Designing a minibinder against ribonuclease VapC

A tyrosine, next to a phenylalanine on one helix, marks our site on the bacterial ribonuclease VapC. Around this aromatic pair lie a histidine, small side chains, and both acidic and basic residues.

The target: MIALDTNILTRFYTDDPADREARKQRRIAESFMAGQQALFLPKTVALELVWVLRAVYDFSREQVISALDHLLGLAQVRVEDREAVEAALFAYRQGIDFADALHLASSANCAEFVTFDDGFAKRAARLALQPTVRAP

The starting binder, 69 residues long: MRSREELIAEAKRLNRERYASGGDPELNRRYQAVLQELGLQEEFYRLEVIKGASPAEIDEAFDELLRAA

All structures and binding effects here come from computation, and none is a laboratory measurement. Each design makes one swap in the binder and is compared with the running best, which at first is the starting sequence.

1. Q: Relative to the running best, is Q32N, in helix 2, predicted to be a tighter or a looser binder? A: Looser. Both amides rest against target G73, but asparagine is a carbon shorter. New hydrogen bonds appear elsewhere, to target S66, D69 and R93, while binder N28 loses its bond to the D69 backbone. The shorter side chain may disturb how this helix sits.

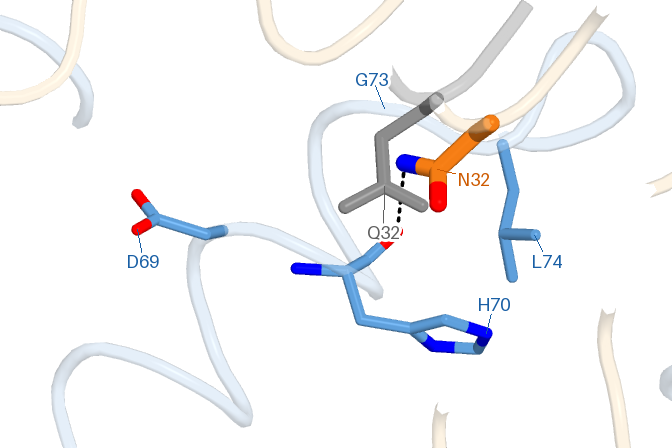
Q32N beside target D69, H70, G73 and L74, with the old side chain in gray, the new in orange and target residues in blue. Each close-up shows one of several predicted models, with close polar atoms joined by dashes; the text counts only contacts that most of the models share.

2. Q: Would you classify predicted binding after E48F, in helix 3, as increased, decreased or unchanged? A: Decreased. The glutamate only grazes target Q63 and S66, and the phenylalanine finds no lasting partner. A greasy ring may be poorly suited to this polar edge.

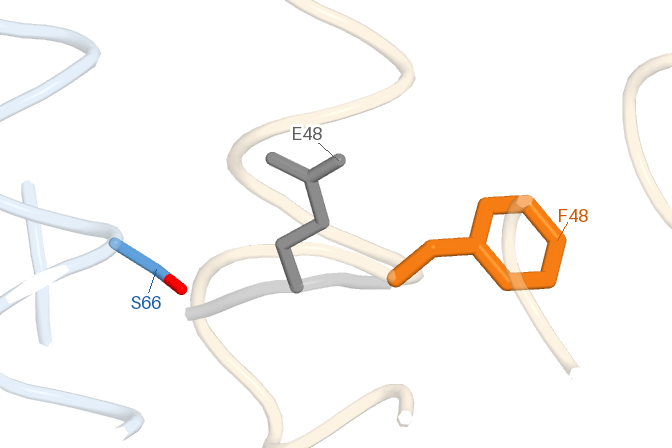
E48F near target S66.

3. Q: Is Y45H, in helix 3, predicted to improve binding, or is it a liability? A: A liability. Histidine meets the same target residues as tyrosine: F12, Y13 and H70. Its smaller, more polar ring probably covers this aromatic patch less well.

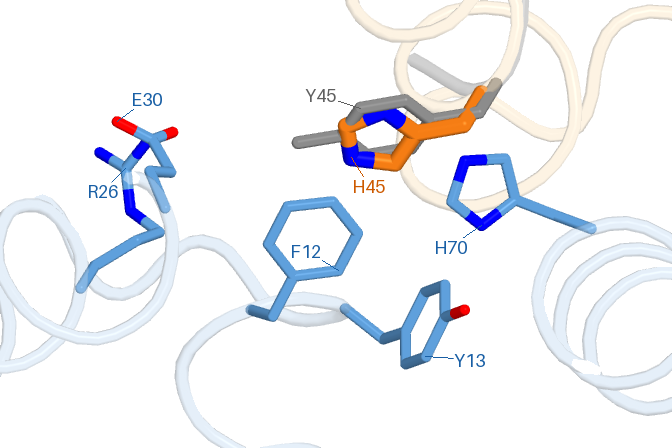
Y45H among target F12, Y13, E30 and H70.

4. Q: Could you tell me whether Y45P tends to improve or spoil predicted binding? A: It spoils it badly. The tyrosine lies against target F12, Y13 and H70, whereas the proline design cannot be placed on the target with any certainty. Proline removes both the ring and a backbone NH, so it may damage helix 3 as well as the contact.

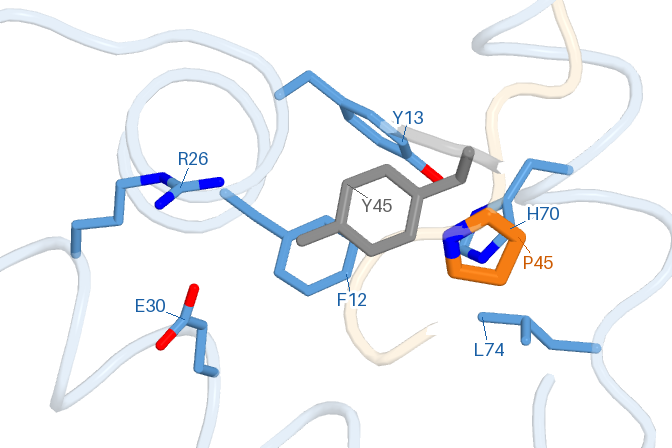
Y45P laid onto the earlier design's pose, near target F12, Y13 and H70.

5. Q: Might G23Y, in the loop between helices 1 and 2, be expected to bind more poorly? A: Yes, poorer binding is expected. Glycine just brushes target F90 and R93, while tyrosine spreads across both and reaches D69, E86 and L89. The added contact does not explain the loss. Perhaps the loop needs a backbone shape that glycine adopts more easily.

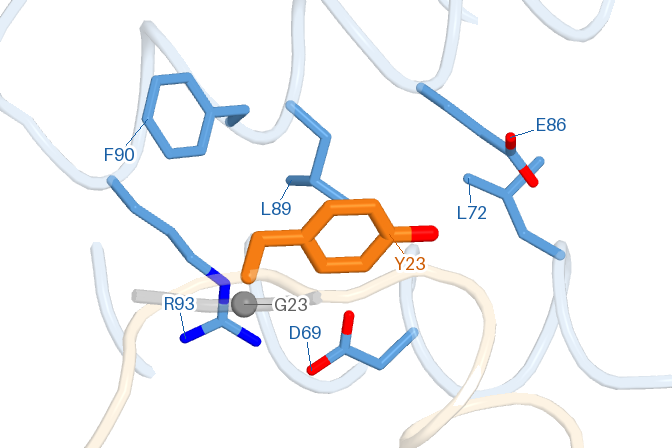
G23Y with target D69, E86, L89, F90 and R93.

6. Q: Suppose Q41D is introduced into helix 3. What happens to predicted binding? A: It improves. Glutamine hardly reaches target H70 and L74, but aspartate forms a hydrogen bond with H70, and binder Q32 now leans on that histidine too. A short carboxylate seems well placed to accept a bond from the ring. This design becomes the running best.

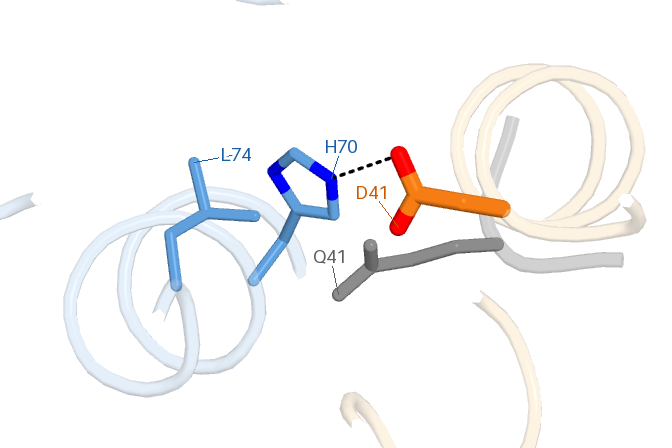
Q41D beside target H70 and L74.

7. Q: Is R46E, in helix 3, a tighter or a looser binder in the prediction? A: Much looser. Arginine makes a salt bridge with target E30, despite lying near the positive R26. Glutamate trades that bridge for one with R26. The two pairings are evidently not equivalent, perhaps because the swap adds another acid where binder E42 already sits close to E30.

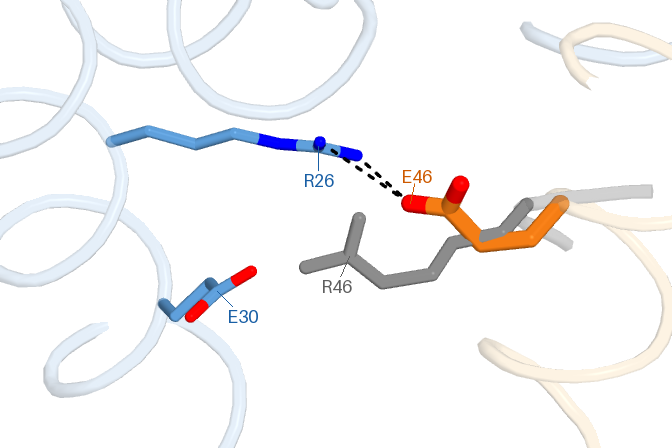
R46E with target R26 and E30.

8. Q: With Q32H, in helix 2, is computed binding increased, decreased or unchanged? A: Increased. Glutamine touches target H70 and G73, and histidine keeps both while extending to D69. A flat, polar ring plausibly covers this stretch of helix better than either amide, especially where glycine leaves room. Q32H joins Q41D in the running best.

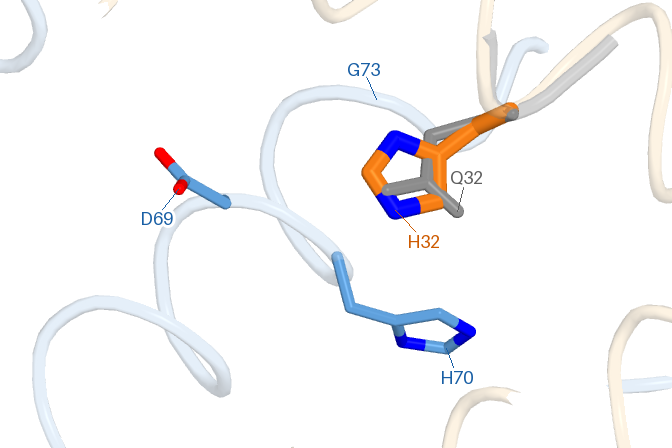
Q32H against target D69, H70 and G73.

9. Q: Does I50F, in helix 3, help predicted binding, or is it a liability? A: It is a serious liability. Isoleucine nestles against target Y13, and its backbone bonds to Q63. Phenylalanine keeps Y13 and adds T14, but the Q63 bond disappears and binder Y45 loses touch with Y13. The larger ring seems to displace neighbouring contacts.

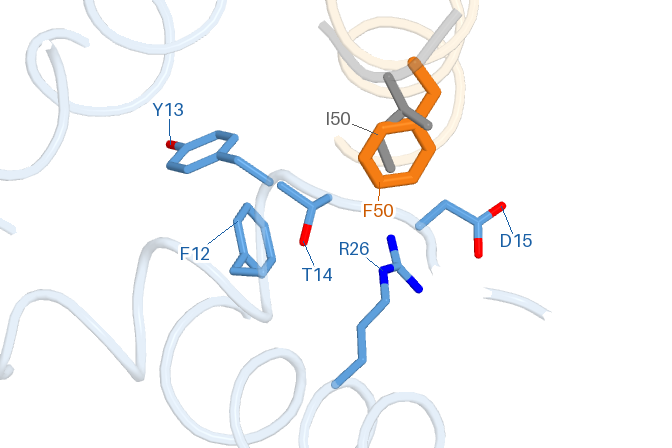
I50F near target F12, Y13, T14 and D15.

10. Q: Would you say that N28S, in helix 2, tends to improve or spoil modelled binding? A: It spoils it considerably. Asparagine lies against target D69 and hydrogen-bonds to its backbone. Serine still bonds to D69, but gives up the backbone link and the close fit. Binder H32 also exchanges its packing against D69 for a hydrogen bond, and binder E48 engages target S66. The new bonds apparently cannot replace what asparagine's reach provides.

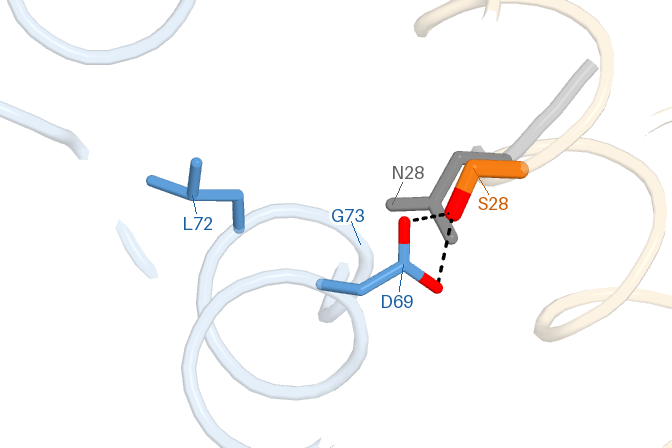
N28S beside target D69, L72 and G73.

11. Q: Might E48L be expected to bind the target more poorly? A: Yes, far more poorly. Leucine settles against target S66, which glutamate only skims, and binder I50 picks up target D15. However, binder Y45 comes away from target Y13, which may be the greater cost. Both hydrophobic replacements at 48 fare worse than the acid.

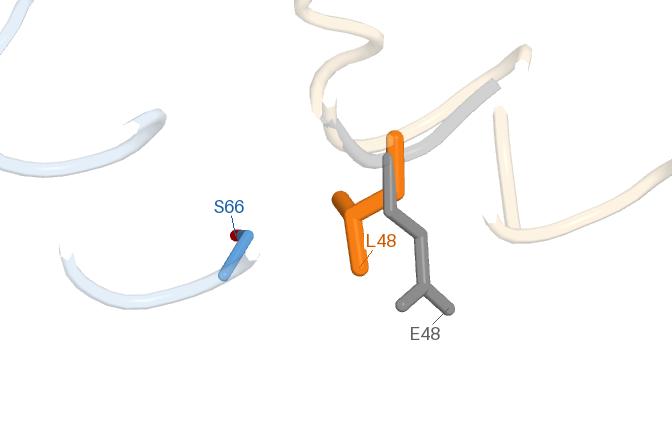
E48L next to target S66.

12. Q: Suppose we introduce Y45F. What does the prediction say about binding? A: It would probably weaken. In the running best, Y45 hydrogen-bonds to target E30 as well as meeting F12, Y13 and H70. Phenylalanine keeps the ring contacts but has no hydroxyl for E30. Taken with the histidine and proline designs, this suggests that both the ring and its polar tip matter.

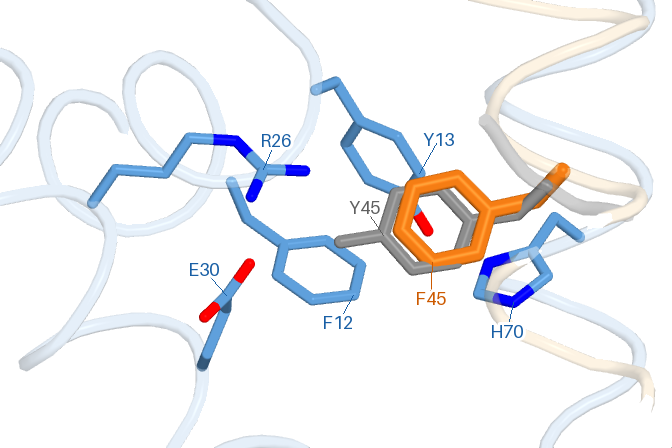
Y45F among target F12, Y13, E30 and H70.

13. Q: Compared with the running best, is I50E predicted to bind more tightly or more loosely? A: Far more loosely. The binder moves to a different position, and residue 50 leaves target Y13 and Q63 for a faint contact with A135. Binder Y45 loses target F12, and binder V49 loses Y13 and S66. A charge is probably hard to bury where isoleucine meets the aromatic ring.

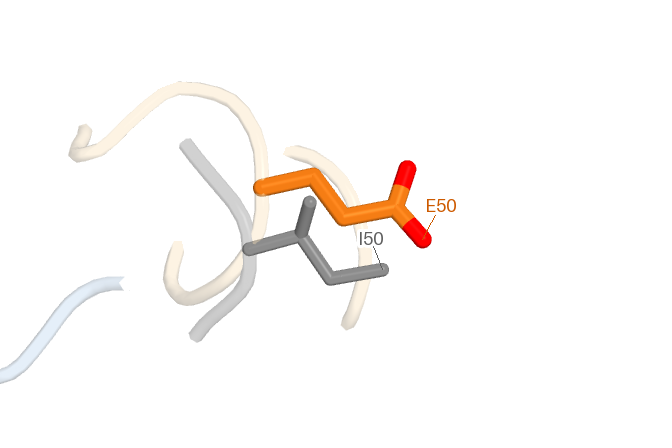
I50E with the old binder laid onto the new pose, and no target residue close enough to draw.

14. Q: How would you classify predicted binding after R30A, in helix 2: increased, decreased or unchanged? A: Essentially unchanged. Neither arginine nor alanine holds a contact with the target, so there seems little to lose or gain. We keep R30.

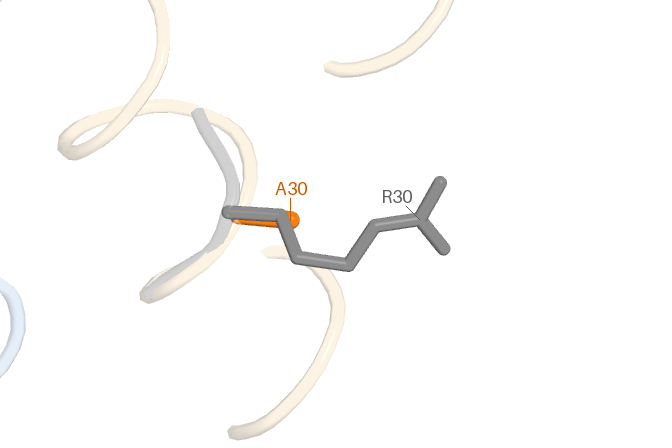
R30A, with no target residue close enough to draw.

15. Q: Is E17A, in helix 1, a benefit or a liability for computed binding? A: Neither; it is about neutral. The position stays clear of the target with either side chain, and alanine generally suits a helix. The swap is not carried forward.

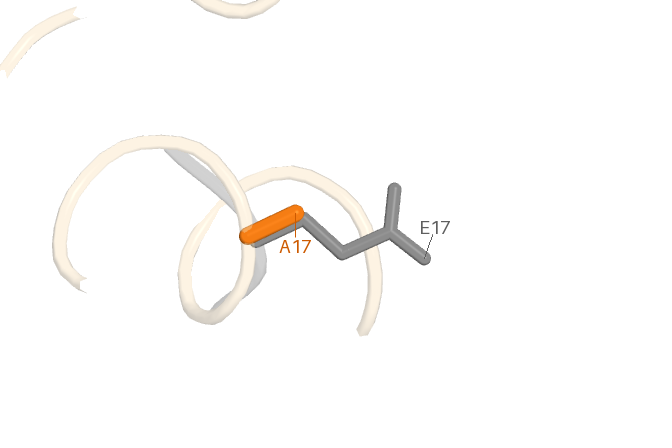
E17A, with no target residue near enough to show.

16. Q: Can you tell me whether D41I tends to improve or spoil predicted binding? A: It spoils it severely. Isoleucine touches target L74 but cannot make the aspartate's hydrogen bond to H70, and binder Y45 again parts from target Y13. Together with Q41D, this suggests that bonding to the histidine is worth more here than hydrophobic contact with the leucine.

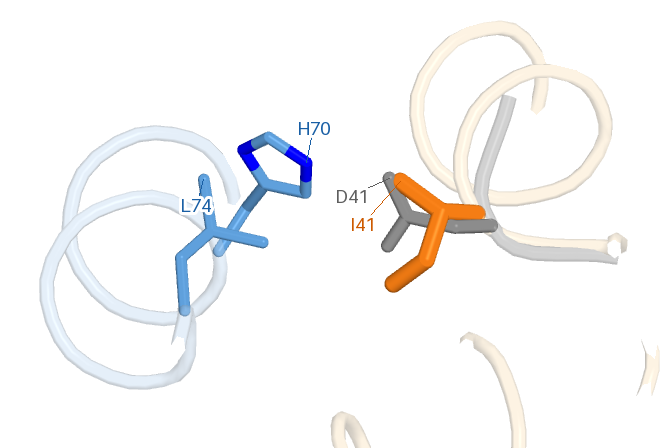
D41I beside target H70 and L74.

17. Q: Might A53F, in the loop after helix 3, be expected to bind more poorly? A: No, binding should be similar. Like the alanine, the much larger ring makes no consistent contact with the target. A53 stays.

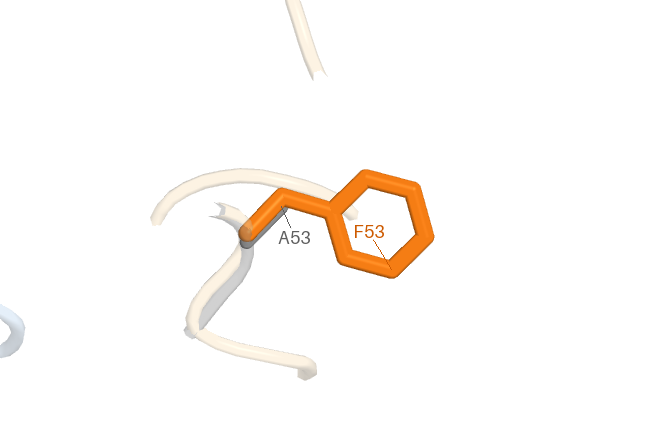
A53F, with no target residue within drawing range.

18. Q: Suppose E42I is made in helix 3. What becomes of predicted binding? A: It weakens sharply. Glutamate sits near the similarly negative target E30, and isoleucine removes that pairing without finding a partner of its own. Binder Y45 even gains a bond to the backbone of target F12, and binder E48 meets S66. These contacts do not account for the loss, though a branched side chain may suit the helix less well.

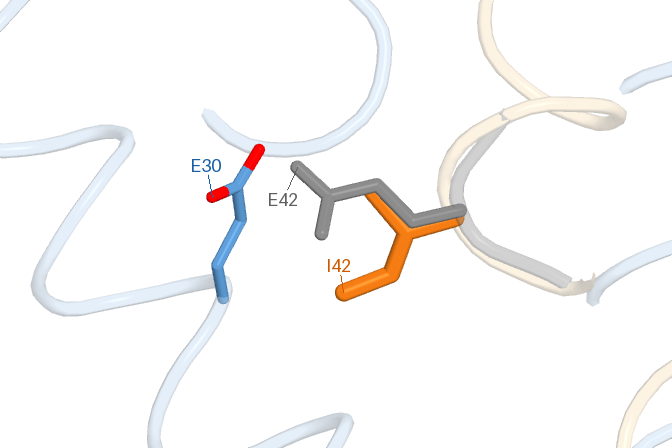
E42I near target E30.

The best design overall carries Q41D and Q32H. It is predicted to bind far better than the start, and its interface is modelled with confidence.

Its sequence: MRSREELIAEAKRLNRERYASGGDPELNRRYHAVLQELGLDEEFYRLEVIKGASPAEIDEAFDELLRAA

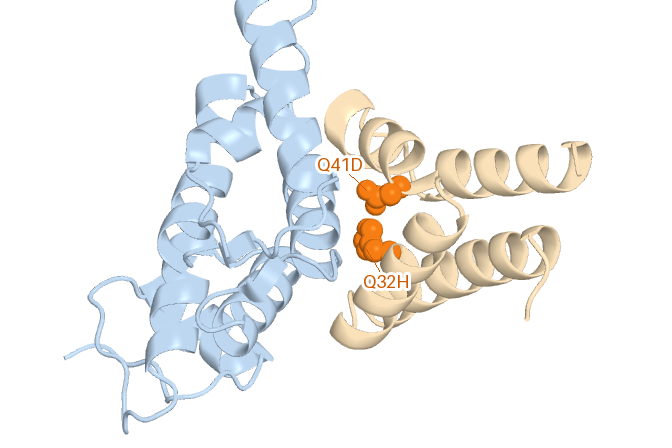
The final complex, with the target in pale blue, the binder in pale orange and the side chains that differ from the start as orange spheres.

So what does this target want? The predictions favor a hydrophobic centre on helix 3. Binder position 45 does best as tyrosine, with its ring against target F12, Y13 and H70 and its hydroxyl bonded to E30. Position 50 does best as isoleucine against target Y13. Binder V49, never varied, touches target Y13, F59, S66 and A67, and the backbones of both 49 and 50 bond to Q63.

Around that centre, the predictions favor polar side chains of the right length and shape: aspartate at 41 to bond with target H70, histidine at 32 to lie over D69, H70 and G73, and asparagine at 28 to reach the D69 backbone. Arginine at 46 forms salt bridges with target D15 and E30. Binder R18, P25, R29 and Q36 add contacts with target D69, E86 and Q76, although their worth is untested. Positions 17, 30 and 53 make little difference in the swaps tried.

The predictions argue against proline at 45, a bulky ring or an acid at 50, reversing the charge at 46, shortening 28 or 32, replacing G23 with tyrosine, and putting hydrophobic side chains at 41, 42 or 48. They favor keeping the fit around target Y13 and H70 intact, since an extra contact or the removal of an apparent repulsion does not by itself make a better design.